# Minibinder substitutions against gluconate 2-dehydrogenase subunit 3

The target is gluconate 2-dehydrogenase subunit 3 from Candidatus Venteria ishoeyi.

Target sequence: MLKKSFNRRLFLQGSGGLAVAGLLPTVPLNAAPSHFSDVAGLSAGQWQTLAAVQEHLFPAQPDTPGADDLNALVYLQNVLSQPEQTPEDRNFIRDGVLQVADISRQQQQKAFTELNESQREQVLRHMEQDKTGAQWLRTVLNYLMEALLTDPVYGGNPRGIGWTWVGHEHGFPRPPTDKRYFLL

Starting binder: MSNEELLEKVEEIIIESDSPEEAIEKLEELIEEEDLSEDQKNFVKAMITILKAAKDWGFDKNFLKNQ

Backbone model:
């Protein structure tokens, strides 16, 4: 009987009788760019924008991974796809992405994803001037922190599927104090 | 230390700290004082980077409090 169900269930699902290592033809796990498809109430383009915001807020550094290395976008997609997430939670995330896109076009005449670092900074500093925009940035940062804290091994399970299956049963359904802090 | 122990310590630091600055200082002490693997150090450094971003984006002392 296996009590760490999310790791063992992920292993069994991912292997599906694949315990006979080296005999499996495998489709690469990244063959489909699923994190840029319509999911959880956002379009693929809106996810691309949000990924660029995450990258700006938490960029990769020579000895420190960035948001992409943490699978932070996929983590957020999984969170927002859970049944206990409200439409208001999904809409809040989407609406902030739309606002970032609008500010980007107004100030920089380009999509946020096409901006350089300095231009992205200017757009997000404008977003921050609005109380709702500042709250949105805090929420995005809180989800980044949550993604980091719920992955106990850096470069451990990059799929995140196990966390989706069990993530709200271990510590995930009871968010860290920083997540509750941001929601207030 | 184990990854589970590290996660618990990091969470405790976040909960106990009144500001991103205080949390950053405690996490830097954790790296310096504990015998962490390279992957574990990178995990804590990533948390520090997020907290620095929170500080840089004007989050006040309520950032870490339950308010």
């Amino acid at each position: 009987m296996l009590k760490k169900s999310f790791n063992r269930r992920l292993f069994l699902q991912g292997s599906g009788g694949l315990a006979v290592a080296g005999l499996l033809p495998t489709v690469p796990l990244n063959a489909a760019p699923s994190h840029f498809s319509d999911v959880a109430g956002l379009s693929a383009g809106q996810w691309q924008t949000l990924a660029a915001v995450q990258e700006h807020l938490f960029p990769a550094q020579p000895d420190t991974p960035g948001a992409d290395d943490l699978n932070a976008l996929v983590y957020l997609q999984n969170v927002l796809s859970q049944p206990e997430q409200t439409p208001e939670d999904r809409n809040f995330i989407r609406d902030g992405v739309l606002q970032v896109a609008d500010i980007s076009r107004q100030q920089q005449q380009k999509a946020f994803t096409e901006l350089n670092e300095s231009q992205r900074e200017q757009v997000l500093r404008h977003m921050e001037q609005d109380k709702t925009g500042a709250q949105w940035l805090r929420t995005v940062l809180n989800y980044l922190m949550e993604a980091l804290l719920t992955d106990p091994v850096y470069g451990g399970n990059p799929r995140g599927i196990g966390w989706t299956w069990v993530g709200h049963e271990h510590g995930f359904p009871r968010p860290p104090t920083d997540k509750r802090y941001f929601l207030l | 230390m184990s990854n589970e122990e590290l996660l618990e310590k990091v969470e405790e630091i976040i909960i106990e700290s009144d500001s991103p600055e205080e949390a950053i200082e405690k996490l830097e002490e954790l790296i310096e004082e504990e015998d962490l693997s390279e992957d574990q150090k990178n995990f804590v450094k990533a948390m520090i980077t997020i907290l620095k971003a929170a500080k840089d984006w004007g989050f006040d002392k309520n950032f870490l409090k339950n308010q």

All structures and binding changes here are computed, reflecting how a model rates each variant's interface, and none is measured.

## Helix 3 and the C-terminal end

The first design makes D39W and I50M in binder helix 3. Asp39 only grazes target Tyr154, while Ile50 nestles among target Phe58, Leu144, Met145 and Leu148. For this binder, the pair is predicted to hinder binding. The model cannot place the variant reliably, so no contacts explain the loss, and the starting binder remains the current lead.

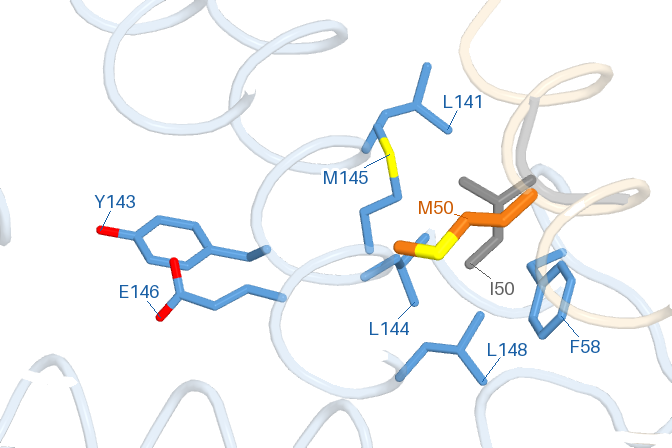
I50M near target Phe58, Leu144, Met145 and Leu148, overlaid on the earlier pose, with the old side chain gray, the new one orange and target residues blue. Throughout, dashed lines are the polar contacts of just the one model drawn; only those that persist from model to model count as bonds in the text.

The binder is next changed by D60I, in a loop, and N66V, in helix 4. Neither original residue keeps a contact with the target. What follows is a large predicted impairment. Again no trustworthy complex emerges, leaving the cause open.

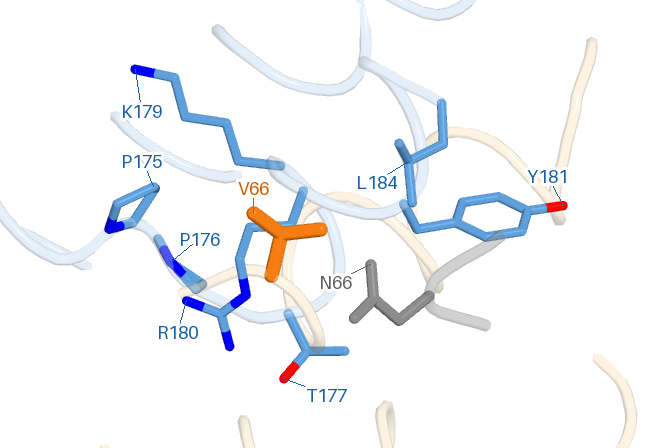
N66V near target Lys179, Arg180 and Tyr181, overlaid on the earlier pose.

W57Y replaces a helix 3 tryptophan lying against target Leu57, Glu121, Leu124, Arg125, Glu128 and Leu137. On a quick computed pass, it seems to help binding, and it becomes the current lead. The binder resettles, with Tyr57 keeping these neighbours and hydrogen bonding to target Glu121. A ring tipped with a hydroxyl probably suits a site that mixes leucines with charged residues.

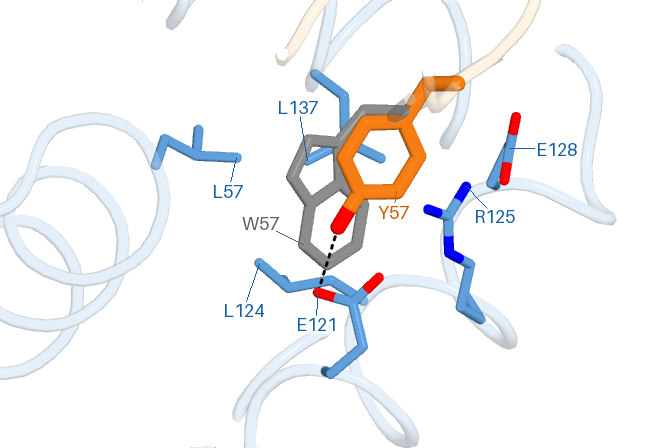
W57Y among target Leu57, Glu121, Leu124 and Arg125, with the old binder overlaid on the new pose.

## Helix 1 and the Met145 and Arg125 sites

I14L alters a helix 1 residue touching target Met145, and D39E alters one with no lasting contact. As a variant of the current lead, this design is a stronger predicted binder, and both substitutions carry forward. Leu14 meets target Leu149 in an adjusted pose, while Glu39 stays clear. A better hydrophobic fit is plausible, but neither change is tested alone.

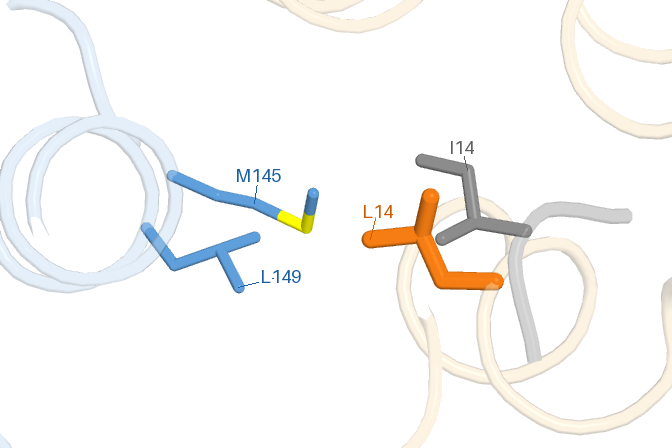
I14L beside target Met145 and Leu149.

D56S and F59M come next. Binder Asp56 makes a backbone hydrogen bond to target Arg125, and the loop residue Phe59 rests on target Leu137, Arg138 and Leu141. The pair is predicted to help binding and joins the current lead. Ser56 keeps the backbone bond and adds another hydrogen bond to Arg125, while Met59 retains Arg138 and Leu141. As the binder moves, its Ile15 reaches target Tyr181 and its Asn62 gains a backbone hydrogen bond with target Arg138. Any of these may contribute.

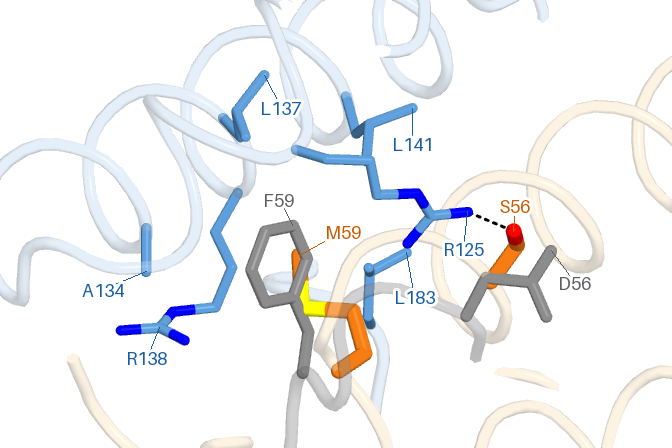
D56S and F59M near target Arg125, Leu137, Arg138 and Leu141.

M47V and I50H change the middle of helix 3. Met47 covers target Met145, Leu148 and Leu149, alongside Ile50 in its hydrophobic pocket. The computed result is a large impairment. The shorter Val47 loses Leu149, and His50 loses Leu148, though it hydrogen bonds to the backbone of target Leu141. One polar bond probably cannot repay the lost packing and the cost of burying histidine.

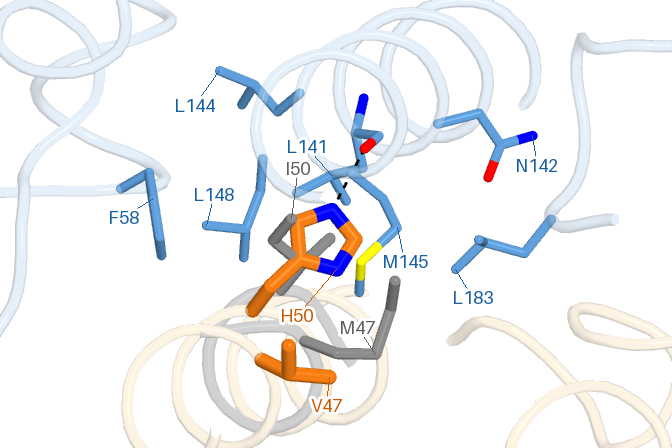
I50H and M47V against target Phe58, Leu141, Met145 and Leu148.

L14W enlarges binder Leu14, which in the current lead touches target Met145. At first pass, the prediction is that it hurts binding. Trp14 finds no stable partner, and binder Glu11 and Ile15 leave target Tyr181. Binder Lys45 gains a salt bridge to target Asp63, but the bulky ring seems to displace helix 1.

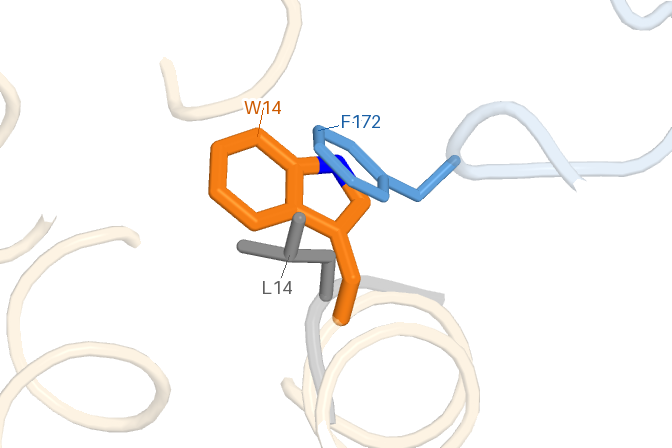
L14W with target Phe172, the old binder overlaid on the new pose.

Y57W and F63A remove the binder tyrosine that bonds to target Glu121 and a helix 4 phenylalanine that brushes target Arg138 and Leu184. This variant is a much weaker predicted binder than the current lead. Trp57 touches more residues but lacks the hydrogen bond, Ala63 only skims Arg138, and binder Asn62 loses its bond there. The earlier preference for tyrosine suggests the reversal explains some of the loss, and the missing phenylalanine may add to it.

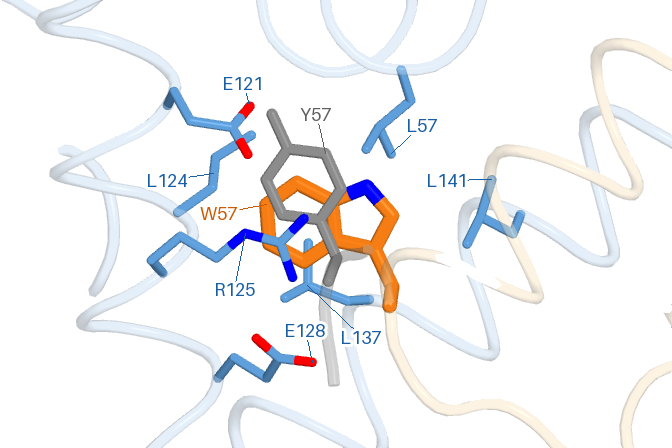
Y57W among target Leu57, Glu121, Arg125, Glu128 and Leu141.

I15E and S56D introduce two acids. Binder Ile15 leans on target Tyr181 and Leu184, and Ser56 hydrogen bonds to target Arg125. Together they are expected to hinder binding. Glu15 loses contact, while Asp56 forms a salt bridge with Arg125 but also sits close to target Glu121. Repulsion there may offset the bridge, so a charge's whole neighbourhood deserves checking.

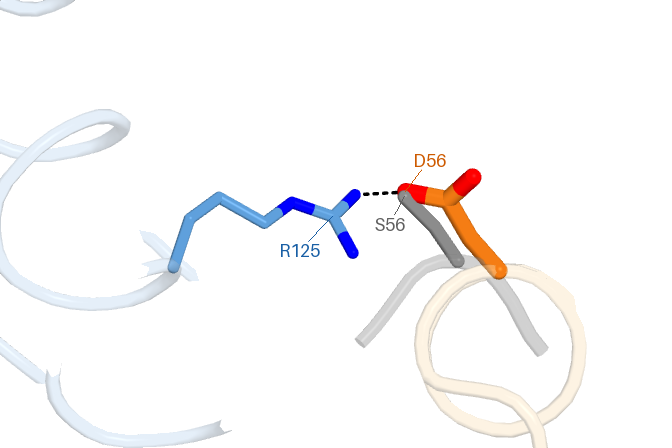
S56D beside target Arg125.

## The Tyr181 loop and the Leu141 surface

The binder is changed by E11Q, E39F and K61H. Of the three original residues, only Glu11 in helix 1 holds a contact, with target Tyr181. A large predicted impairment follows. Gln11 moves to target Phe182, binder Ile15 leaves Tyr181, Phe39 just reaches target Tyr154, and His61 makes no stable contact. These changes do not single out a cause.

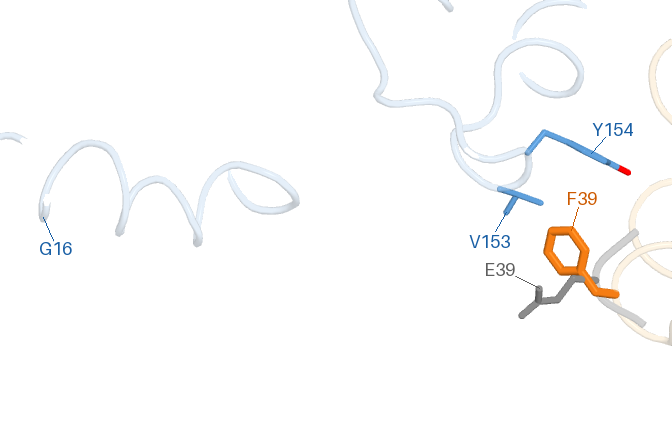
E39F near target Gly16, Val153 and Tyr154.

E11D and I15V shorten two binder residues touching target Tyr181, while M59I branches the one lying on target Arg138 and Leu141. In the model, the set seems to hurt binding. Asp11 gains a salt bridge to target Lys179 and a hydrogen bond to Tyr181, but Val15 hardly reaches that ring. Ile59 trades Leu141 for Leu137, and binder Met47 loses target Leu149. Lost hydrophobic contacts may outweigh the polar gains.

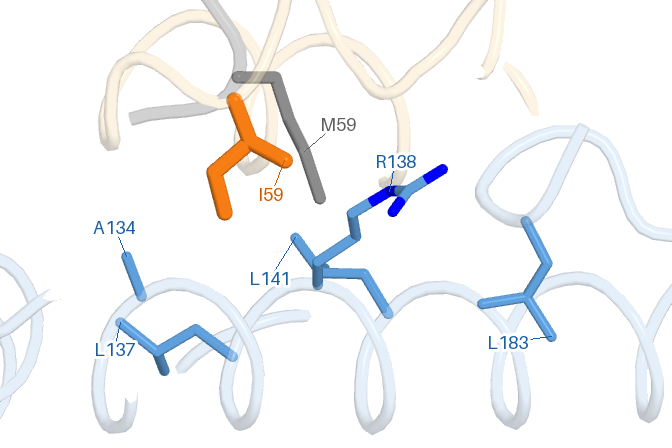
M59I near target Leu137, Arg138 and Leu141.

I50F and M59R replace the binder residues seated against target Phe58 and Leu141, respectively. The variant is a far weaker predicted binder, and it docks differently. Phe50 keeps its pocket neighbours and adds Leu141. Arg59 abandons its old site for a salt bridge with target Glu128, near the like-charged Arg125. Extra bulk, misplaced charge or both could force the rearrangement.

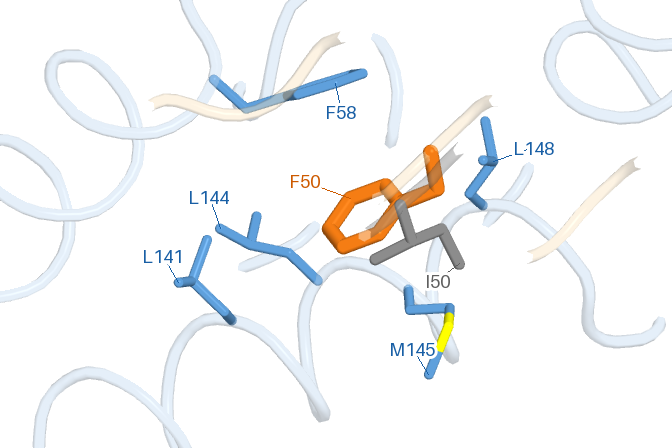
I50F among target Phe58, Leu141, Leu144, Met145 and Leu148, with the old binder overlaid on the new pose.

## The Leu148 patch and the rim

F43L and A54S both fall in helix 3, where Phe43 covers target Leu148 and Leu149 and Ala54 grazes target Leu141. They are predicted to hinder binding severely. Leu43 exchanges Leu149 for target Ile161, Ser54 still only grazes Leu141, and binder Glu11 and Ile15 slip off target Tyr181. The smaller residue at 43 may brace the binder less well.

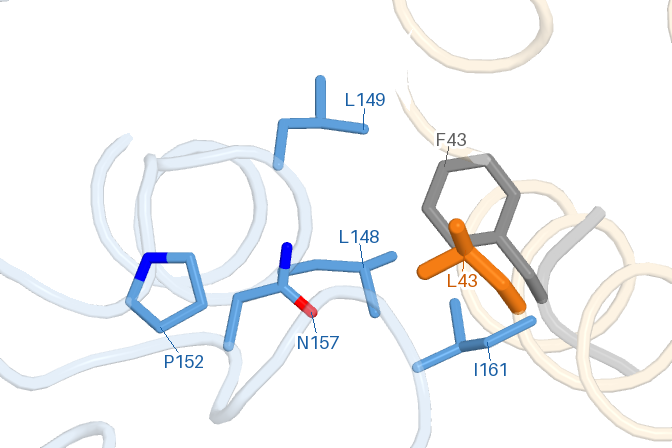
F43L near target Leu148, Leu149 and Ile161.

The next changes are N3D, I15E and N42A. Binder Asn3 has no regular partner, Ile15 touches target Tyr181 and Leu184, and Asn42 hydrogen bonds to the backbone of target Asp63. What follows is a predicted enhancement, and all three enter the current lead. The new side chains make only glancing contacts, but the binder shifts so that its Phe43 reaches target Gly155 and its Lys45 forms a salt bridge with Asp63. The smaller Ala42 may make room for this. Since I15E also appeared in a weaker design, its own effect is uncertain.

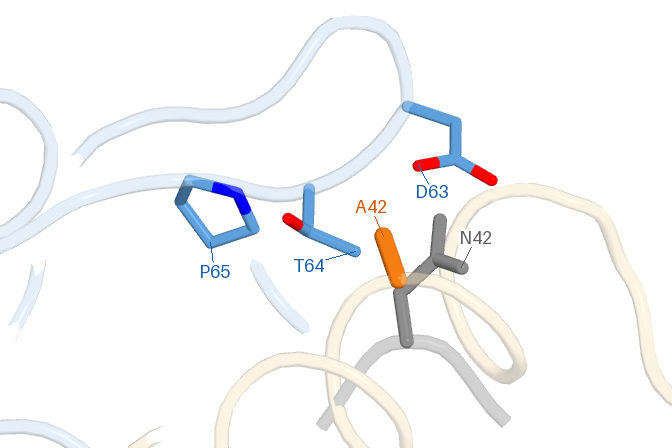
N42A beside target Asp63, Thr64 and Pro65.

E11I and the loop substitution S37D alter binder residues that now have no persistent target contact. A quick look at the prediction suggests they are binding-neutral, so the current lead stands. Neither new residue engages the target, which may explain the tolerance, although binder Leu7 loses target Pro158 and Phe43 loses target Tyr154 and Gly155.

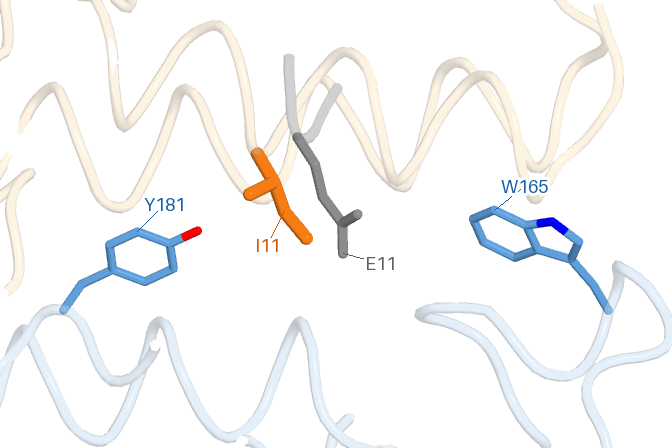
E11I near target Trp165 and Tyr181.

E39F, K45N and N62L follow. Binder Glu39 is free of the target, Lys45 pairs with target Asp63 and touches Thr64, and Asn62 brushes target Arg138. This variant is a far weaker predicted binder, with no dependable placement. Removing the salt bridge could matter, but the three effects cannot be separated.

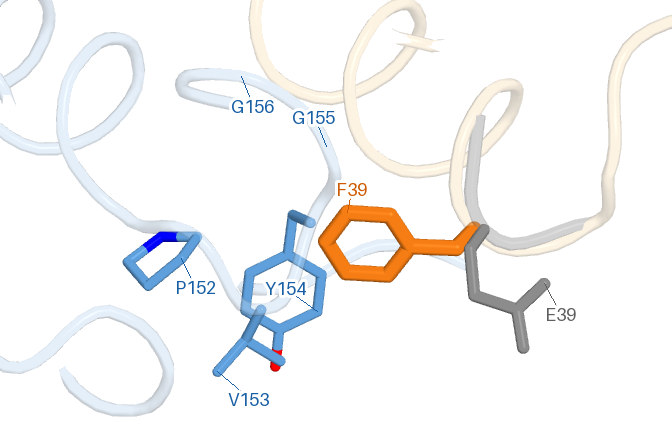
E39F near target Val153, Tyr154 and Gly155, overlaid on the earlier pose.

F43I and F63L replace two binder rings. Phe43 spans target Leu148, Leu149, Tyr154 and Gly155, and Phe63 now lies across target Arg138, Leu141, Asn142 and Met145. The pair is predicted to hinder binding greatly. Ile43 and Leu63 retain only faint contact, with Leu148 and Arg138 respectively. These smaller side chains probably cannot cover the same broad surfaces.

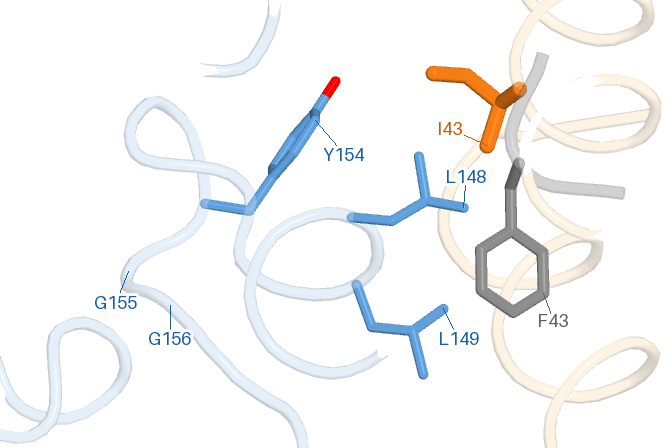
F43I near target Leu148, Leu149, Tyr154 and Gly155.

E11I and S37D return at their non-contacting positions, joined by Q67N at the binder's C-terminus, where Gln67 skims target Asn142. The model gives no net effect on binding, and the current lead is kept. Asp37 now forms a salt bridge with target Arg159, while Ile11 and Asn67 touch the target only lightly. Binder Leu7 and Phe43 lose the same contacts as before, so gains and losses may cancel.

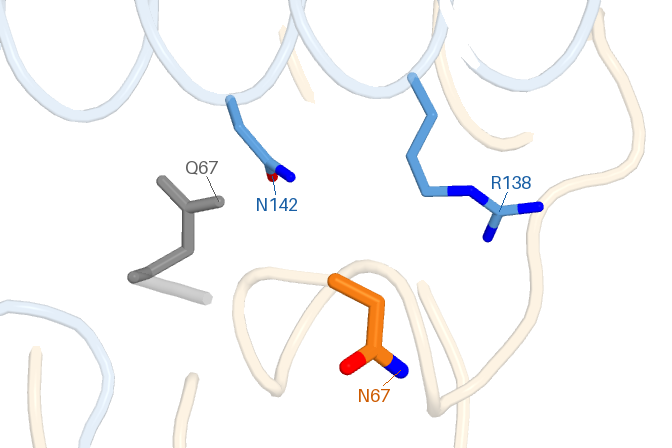
Q67N near target Arg138 and Asn142, with the old binder overlaid on the new pose.

## The whole interface

The best design carries N3D, I14L, I15E, D39E, N42A, D56S, W57Y and F59M. It is predicted to bind far better than the starting binder, with a confidently modelled interface.

Final binder: MSDEELLEKVEEILEESDSPEEAIEKLEELIEEEDLSEEQKAFVKAMITILKAAKSYGMDKNFLKNQ

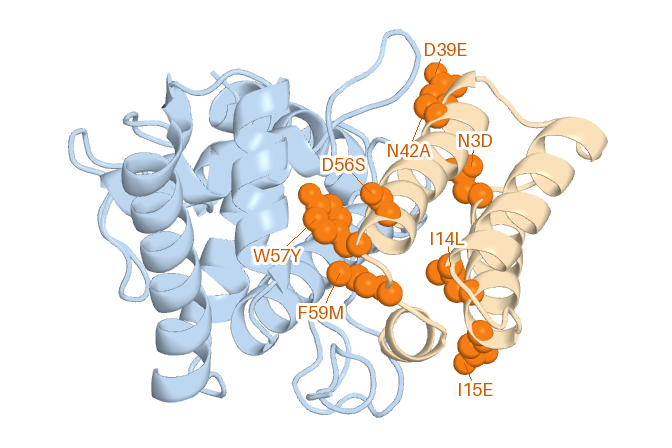
The final complex, with the target pale blue, the binder pale orange and side chains that differ from the start as orange spheres.

The predictions favor a hydrophobic face on binder helix 3, with Phe43, Ala46, Met47 and Ile50 covering target Phe58, Leu144, Met145, Leu148 and Leu149. Binder Met59 and Phe63 extend that cover over target Arg138 and Leu141. At the edges, the favored polar partners are binder Tyr57 for target Glu121, neutral Ser56 for target Arg125, and Lys45 for target Asp63. Tyrosine at 57 has the clearest support, since it improves the prediction on its own.

The predictions disfavor tryptophan at binder position 14. They also disfavor designs that replace Ile50, remove the rings at 43 or 63, or put charge at 56 or 59, though those changes always come with other substitutions. A new salt bridge or hydrogen bond is no guarantee of better predicted binding, particularly when hydrophobic packing is lost along the way.